Exposed hydrophobic side chains on helices, charged groups around them, and a loop whose backbone needs hydrogen-bond partners: a binder had to cover all of these at once at this site on a DUF982 domain-containing protein from Rhizobiaceae. The candidate was an antibody Fv. However plausible they seem, the structures and binding effects described here were computed, not measured.

Target sequence: MLSVIWDNALAILLPGMPRAMEIKDPRNAMFVLAEKWPVTYGRAFQRALAFCAKAIEGKCSPSKARLAFLAAAREANVVVVR

Starting Fv: VH: QVQLVQSGAEVKKPGSSVKVSCKASGGSFRNSVFSWVRQAPGQGLEWMGWIYPKDGDTNYAQKFQGRVIITADESSNTAYMELNSLKSEDTAVYYCAKSPARRRSGGSNDTRGAFNIWGQGTMVTVSS VL: DIVLTQTPLSLPVSLGDQASISCRSSQSNPIFPFLSSLHWYLQKPGQSPKLLIYKVSNRASGVPDRFSGSGSGTDFTLKISRVEAEDLGVYFCSQSNLLSSTTFGAGTKLELK

A model of the two together, with the target as the first chain:
């Protein structure tokens, strides 16, 4: 599987974590949404999972998945550092 | 104490519709996910769909897409399931069930996707 | 669609026996296995289902430690170390996925010989 990497990695600060976490691609974003996110439901959360999966499958642009992830961060009040 | 109390049994004719209510008490209604699961007599469990009341998002099982409507009313802490175009095969006990939408502090022990609270069930009988 | 196959469909036991129930997922190729979780429920006669085990091996609140779950990939097992009368009923496995639907197995009836 070819790597689908964002041009510029994101950095987020999850609730209760002392340091920001780097998110560099849609697969990394999906894992964080599934395993570390403060919520497991929500429109933006669901869209971020779906677009990241589509981006990995080559069915949408990595940029669209990145924007969907940023919207999920806003929905969940997850701070985006970079 | 979180409880889910459902509306009473119903007898329906084929071609009609039924709307079952599920009133939640205790806990946070809008930060929970409500699912509907049915069980035909002597049969297993069949998931129908869920609603997240906070944003109204729904997801339906493919089998029921186009026939089921799941809604929620935050003012009464009540979820609803409406099933249209009833057939005799729709005779079943209909359960509502609840999952948490927020991850617990500490993360790894959430009951994500599991139905940790169930209503008492509503028998819907469809007969000609 | 995912199909969950439970075996056996009926499990006759004596009180005090060990019991073992299998659940096999037909999940042919989940690209994202971390999106899925496997759960177990007990439905006693005349009652609503009750959560026993979530995420393969975690006991729900109030569930005795004689219940344990295990498994990985497509093969999962629920074990009861010493069956008690209150354990009788139908056991269902269920697989949930964050992007898709929830599926239940057909059930295993734990009953006295």
């Amino acid at each position: 599987m070819l790597s689908v990497i964002w041009d510029n990695a994101l950095a987020i600060l999850l609730p209760g974590m002392p340091r920001a976490m780097e998110i560099k691609d849609p697969r990394n974003a999906m894992f964080v949404l599934a395993e570390k996110w403060p919520v497991t439901y929500g429109r933006a959360f669901q869209r971020a999972l779906a677009f990241c999966a589509k981006a990995i499958e080559g069915k949408c642009s990595p940029s669209k998945a990145r924007l969907a992830f940023l919207a999920a961060a806003r929905e969940a009040n997850v701070v985006v550092v970079r | 104490q979180v409880q889910l109390v459902q509306s009473g049994a119903e007898v329906k004719k084929p071609g009609s519709s039924v709307k079952v209510s599920c009133k939640a008490s205790g806990g946070s209604f809008r930060n929970s996910v409500f699912s509907w699961v049915r069980q035909a007599p002597g049969q297993g469990l069949e998931w129908m769909g869920w609603i997240y009341p906070k944003d109204g998002d729904t997801n339906y099982a493919q089998k029921f897409q186009g026939r089921v409507i799941i809604t929620a009313d935050e003012s009464s802490n009540t979820a609803y399931m409406e099933l249209n175009s009833l057939k005799s095969e729709d005779t079943a006990v209909y359960y509502c069930a609840k999952s948490p939408a927020r991850r617990r502090s500490g993360g790894s022990n959430d009951t994500r996707g599991a139905f940790n609270i169930w209503g008492q069930g509503t028998m819907v009988t469809v007969s000609s | 669609d995912i199909v969950l196959t439970q075996t056996p469909l009926s499990l006759p036991v004596s009180l005090g026996d060990q019991a073992s129930i299998s659940c096999r997922s037909s999940q042919s190729n989940p690209i994202f296995p971390f999106l899925s979780s496997l759960h177990w429920y007990l439905q006693k006669p005349g009652q609503s289902p009750k959560l026993l085990i979530y995420k393969v091996s975690n006991r729900a609140s109030g569930v005795p430690d004689r219940f344990s779950g295990s498994g990985s990939g497509t093969d999962f097992t629920l074990k009861i170390s010493r069956v008690e009368a209150e354990d009788l009923g139908v056991y269902f496995c269920s697989q949930s996925n964050l992007l898709s639907s929830t599926t239940f197995g057909a059930g295993t009836k734990l009953e006295l010989k």

Numbering is sequential along each chain; binder residues carry VH or VL, and unprefixed residues are the target's. At the start, VH surrounded the loop from W37 to G42 and reached E35 and R43, while VL covered a helical patch that included M30, A34 and L49. Each step altered the baseline, the best design so far.

The first step, VH G106Y, replaced a CDR-H3 glycine that had no lasting target contact. The predicted verdict on binding was neutral, and the baseline stood. The tyrosine only grazed G16, probably burying too little surface to matter.

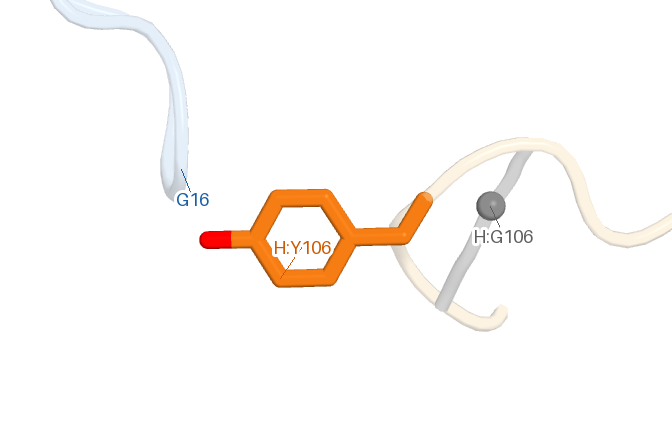
VH G106Y is shown near G16, with the old residue gray, the new one orange and the target blue. Throughout, dashed lines are the polar contacts of just the one model drawn; a bond that most other predictions lack is treated as absent in the text.

VH P100N changed a CDR-H3 proline that brushed T40 and Y41. The prediction was a better binder, which became the baseline. Asparagine touched the same residues just as lightly, and VH D55 stopped resting against R43, so the contacts did not explain the gain.

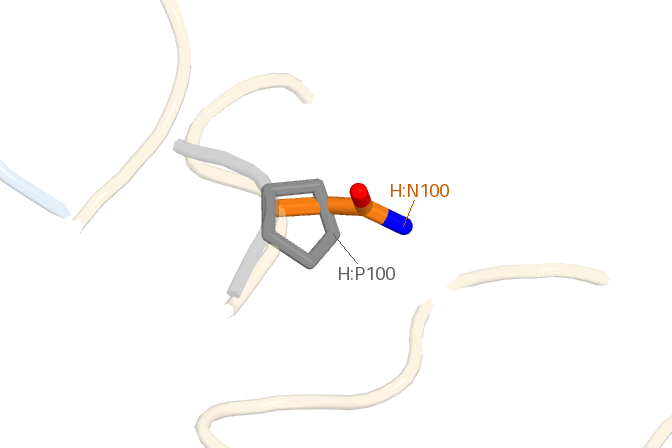
VH P100N is shown, with no target residue near enough to draw.

VL L98I altered a CDR-L3 leucine that lay against A34 and L49, its backbone hydrogen-bonded to Q46. With this change the modelled interaction was undermined, and leucine stayed. Isoleucine kept those contacts and added F45, but its branch beside the backbone may have fitted less comfortably.

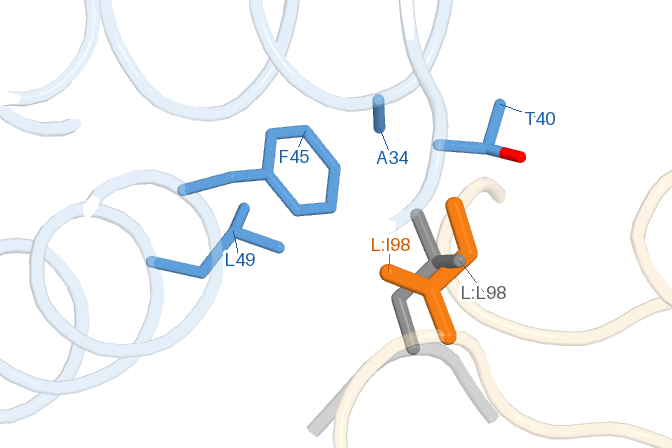
VL L98I is shown with A34, T40, F45 and L49.

VH D57S removed the charge from a CDR-H2 residue resting against R43. The computed verdict was favorable, and serine was carried forward. It still touched R43, leaving no clear cause in the contacts.

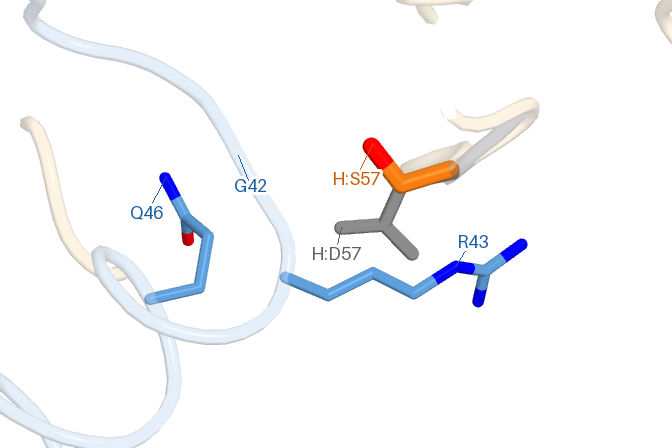
VH D57S is shown with G42, R43 and Q46.

The next step paired VH Y52V with VH R112K. The CDR-H2 tyrosine had covered Y41 and G42, and the CDR-H3 arginine had formed a salt bridge with E35. Together the changes gave a far worse predicted binder, and both were dropped. Valine reached only Y41, while lysine kept the salt bridge. Losing the ring over G42 was a plausible cost, but neither change was tried alone.

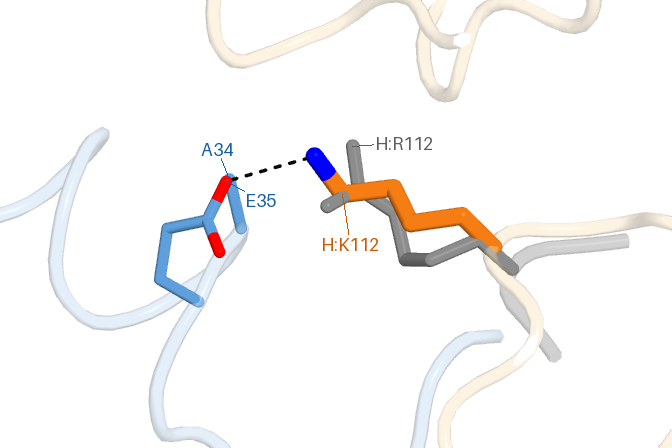
VH R112K is shown with A34 and E35.

VL L35P replaced a CDR-L1 leucine that pressed against M30. The change severely undermined the predicted interaction and was discarded. Proline made no lasting contact, VL F32 left A53 and I56, and VL F34 left M30, suggesting that the leucine helped seat the whole loop.

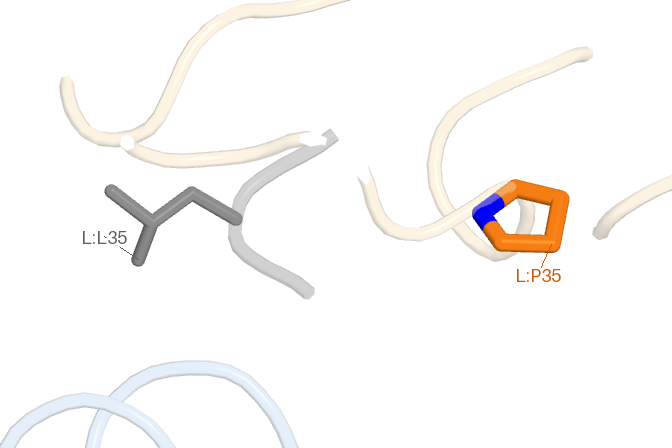
VL L35P is shown with the old binder laid onto the new pose.

VH G106Y then returned alongside VH G113R, which replaced a CDR-H3 glycine that skimmed Y41. For this pair the predicted verdict was favorable, and both entered the baseline. The tyrosine found no stable partner, but the arginine lay against Y41 and hydrogen-bonded to Y41, Q46 and the T40 backbone. Since the tyrosine alone had been neutral earlier, the arginine probably supplied the gain.

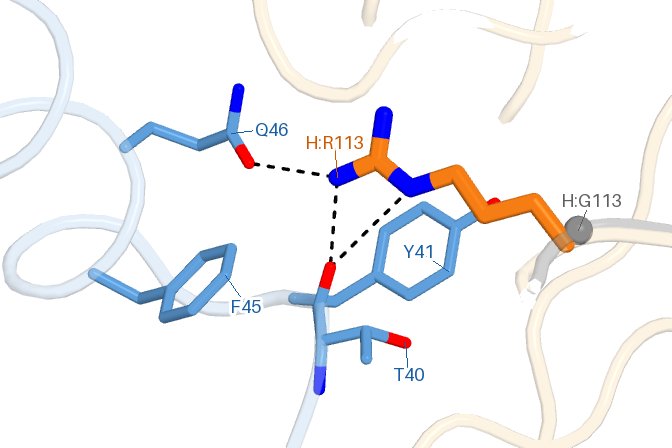
VH G113R is shown with T40, Y41, F45 and Q46.

VH R113K put a different cation into that network around T40, Y41 and Q46. A worse binder was predicted, so arginine remained. Lysine still lay against Y41 but lost the hydrogen bonds. Charge alone was apparently insufficient: arginine's flat guanidinium can donate hydrogen bonds across a wider span.

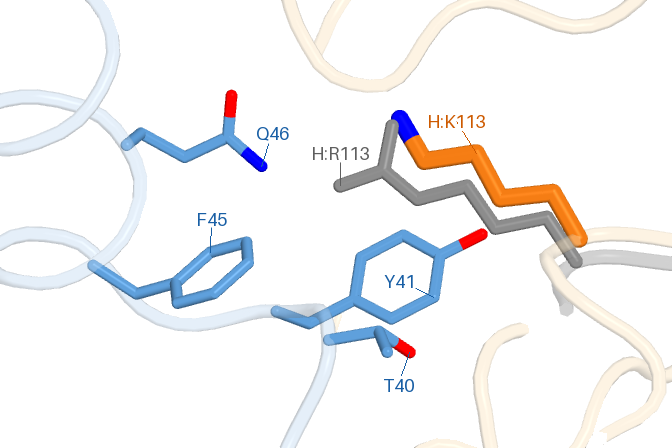
VH R113K is shown with T40, Y41, F45 and Q46.

VL L35S revisited the leucine on M30. With serine there, the computed interaction was greatly weakened, and the baseline held. Serine made no steady contact, and across the interface VH R103 and VH R113 lost their bonds to the backbones of A34 and T40, respectively. Because serine lacks proline's backbone constraints, the missing hydrophobic side chain was the likelier cause of both results.

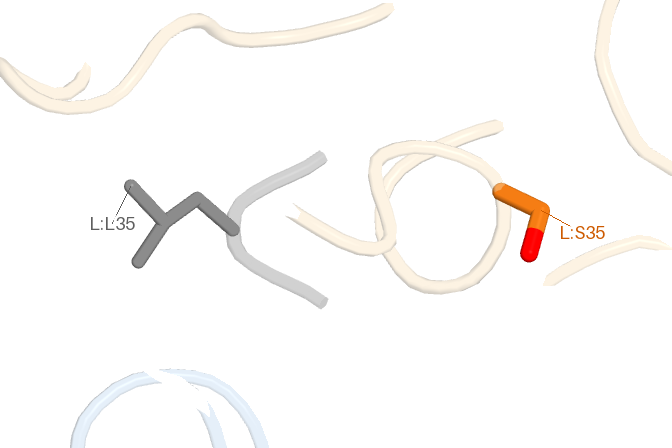
VL L35S is shown with the old binder superposed on the new pose.

VL L98F enlarged the leucine that now touched A34 and held Q46 through its backbone. The modelled verdict was strongly unfavorable, and the change was rejected. The ring lay on L49, A50 and A53 instead, and VH R113 lost its hydrogen bonds to T40, Y41 and Q46. The added bulk probably shifted the target against VH.

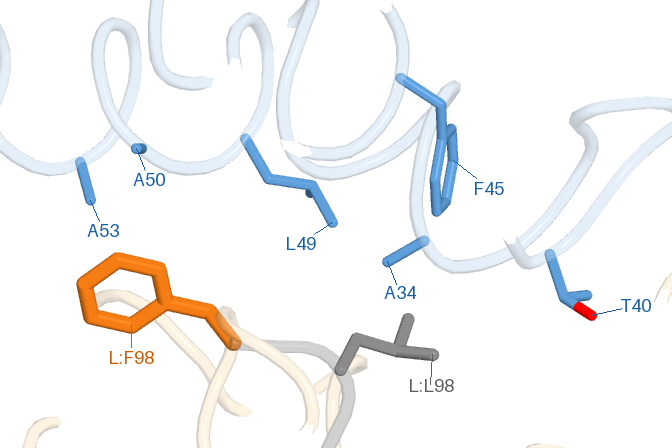
VL L98F is shown with A34, L49, A50, A53 and their neighbors.

VL F32V shrank a CDR-L1 residue that spanned M30, A53 and I56. Essentially no change in binding was predicted, and phenylalanine stayed. Valine touched only M30, suggesting that the outer contacts contributed little.

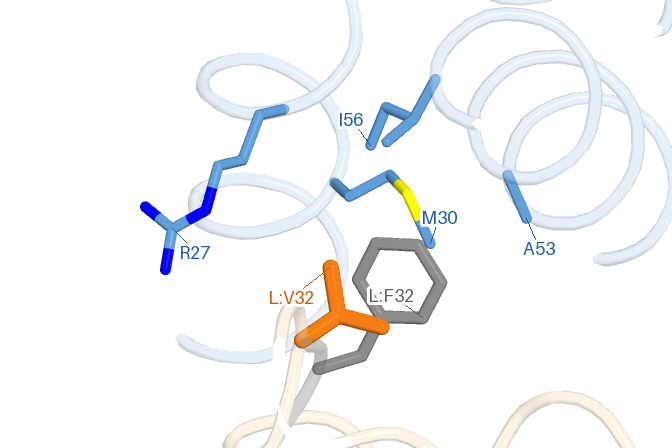
VL F32V is shown with R27, M30, A53 and I56.

VH S57D restored the original aspartate where serine touched R43. The predicted interaction was largely undisturbed, so serine remained. Aspartate kept the contact and added a salt bridge, whose benefit may have been offset by the cost of shedding water. Serine's earlier advantage thus seemed uncertain or dependent on context.

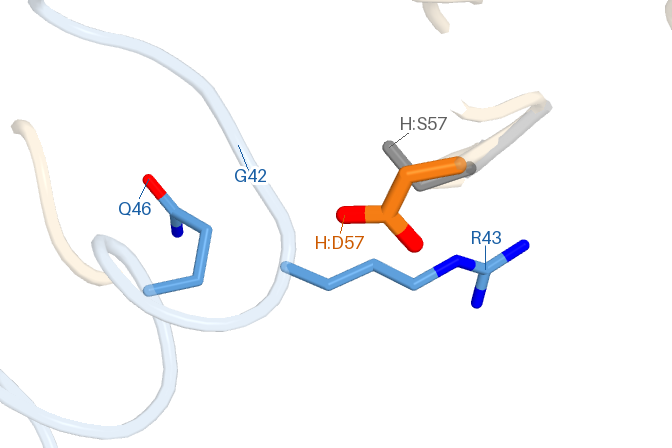
VH S57D is shown with G42, R43 and Q46.

VL L99Y changed the CDR-L3 leucine lying on L49 and A50. Here the computed verdict was unfavorable, and leucine was retained. Tyrosine kept both contacts and reached A53, but a rigid ring with a polar tip may have suited this aliphatic surface less well.

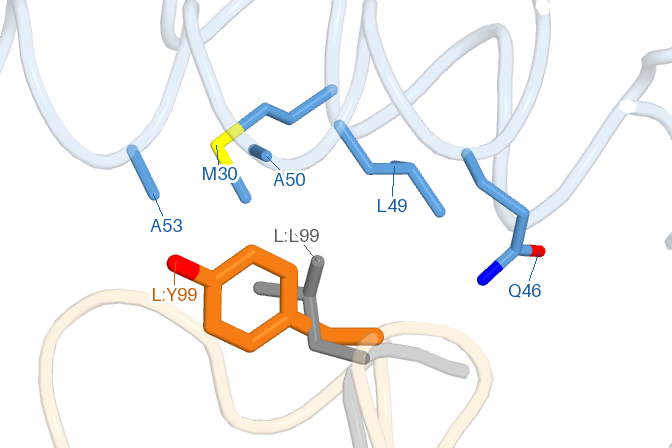
VL L99Y is shown with M30, Q46, L49, A50 and A53.

VL L98Y replaced the adjacent leucine, which contacted A34 and Q46. The prediction was a far worse binder, and it was set aside. Tyrosine settled on M30, L49 and A53, and VH R113 again lost its hydrogen bonds. The parallel with phenylalanine implicated the ring more than the hydroxyl.

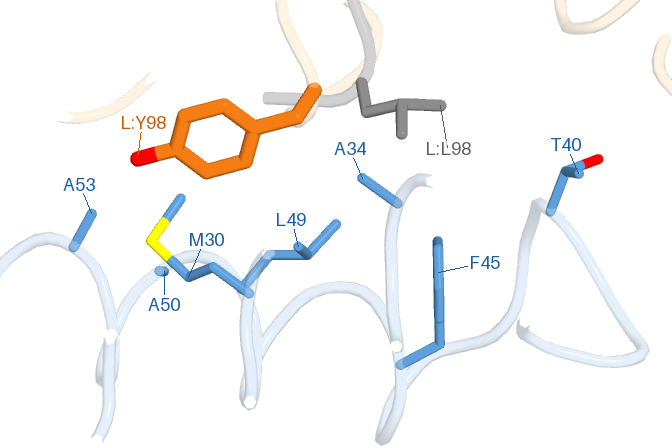
VL L98Y is shown with M30, A34, L49, A53 and their neighbors.

VL F32L exchanged the ring over M30, A53 and I56 for an aliphatic chain. This left the modelled interaction about the same and the baseline unaltered. Leucine held M30 and I56; as with valine, a hydrophobic contact with M30 seemed sufficient.

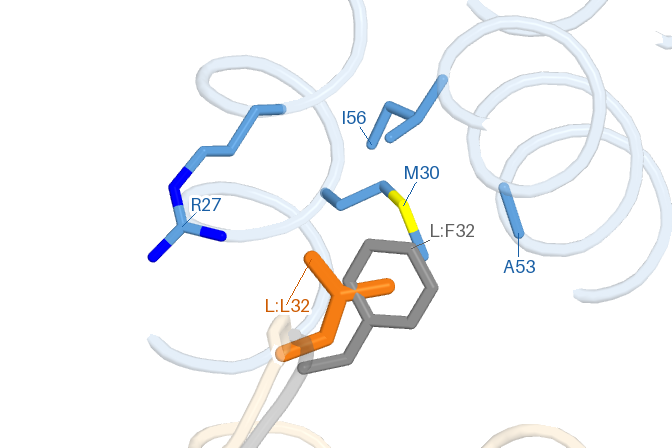
VL F32L is shown with R27, M30, A53 and I56.

VH V33A trimmed a CDR-H1 valine that abutted Y41. The predicted verdict was favorable, and alanine joined the baseline. It still touched Y41, which now hydrogen-bonded to VH S99 instead of VH R113. The smaller side chain may have let the target's ring settle more comfortably.

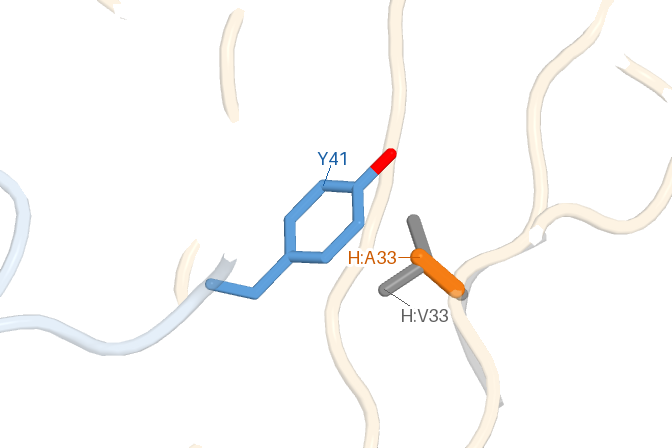
VH V33A is shown with Y41.

VH Y52F removed the hydroxyl from the ring covering Y41 and G42. No appreciable change in binding was computed, and tyrosine stayed. Phenylalanine preserved both contacts, so the hydroxyl appeared dispensable.

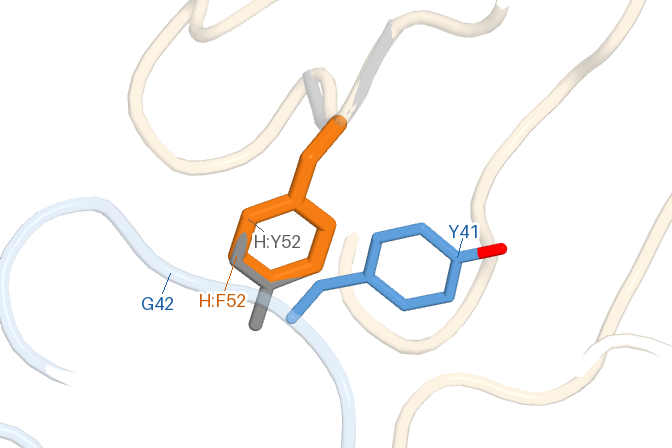
VH Y52F is shown with Y41 and G42.

The best design overall carried V33A, D57S, P100N, G106Y and G113R, all in VH. It was predicted to bind far better than the start, with a confidently modelled interface.

Final Fv: VH: QVQLVQSGAEVKKPGSSVKVSCKASGGSFRNSAFSWVRQAPGQGLEWMGWIYPKDGSTNYAQKFQGRVIITADESSNTAYMELNSLKSEDTAVYYCAKSNARRRSYGSNDTRRAFNIWGQGTMVTVSS VL: DIVLTQTPLSLPVSLGDQASISCRSSQSNPIFPFLSSLHWYLQKPGQSPKLLIYKVSNRASGVPDRFSGSGSGTDFTLKISRVEAEDLGVYFCSQSNLLSSTTFGAGTKLELK

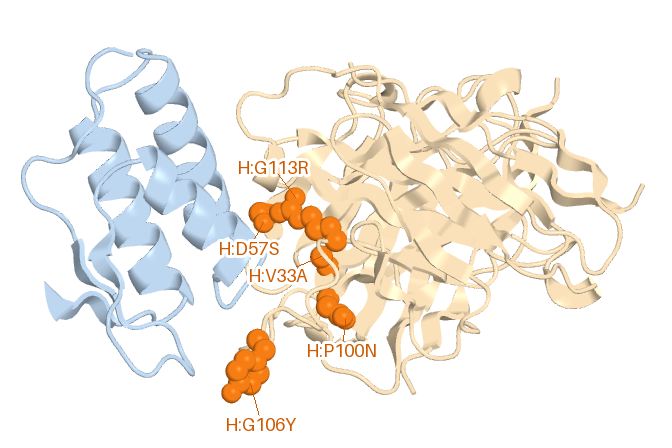
The final complex is shown with the target pale blue, the binder pale orange and the side chains that differ from the start as orange spheres.

On the target's loop, the predictions favored enclosing Y41 with a small side chain at VH 33, probably an aromatic ring at VH 52, and arginine rather than lysine at VH 113 to link T40 and Q46. VH W50 on Y41, and the hydrogen bonds of VH D55, VH A101 and VH R103 to the target's backbone, completed this grip but were never varied. VH R112 paired with E35. Asparagine was preferred to proline at VH 100 for unclear reasons, and a salt bridge from VH 57 to R43 offered no advantage.

On the helices, the predictions favored leucine at VL 35 against M30, at VL 98 against A34, and at VL 99 against L49 and A50, while VL 32 accepted hydrophobic side chains of several sizes. They argued against proline or serine at VL 35, isoleucine at VL 98, and tyrosine at VL 99. Aromatic rings at VL 98 were strongly disfavored, their new hydrophobic contacts coming with lost hydrogen bonds on the other chain.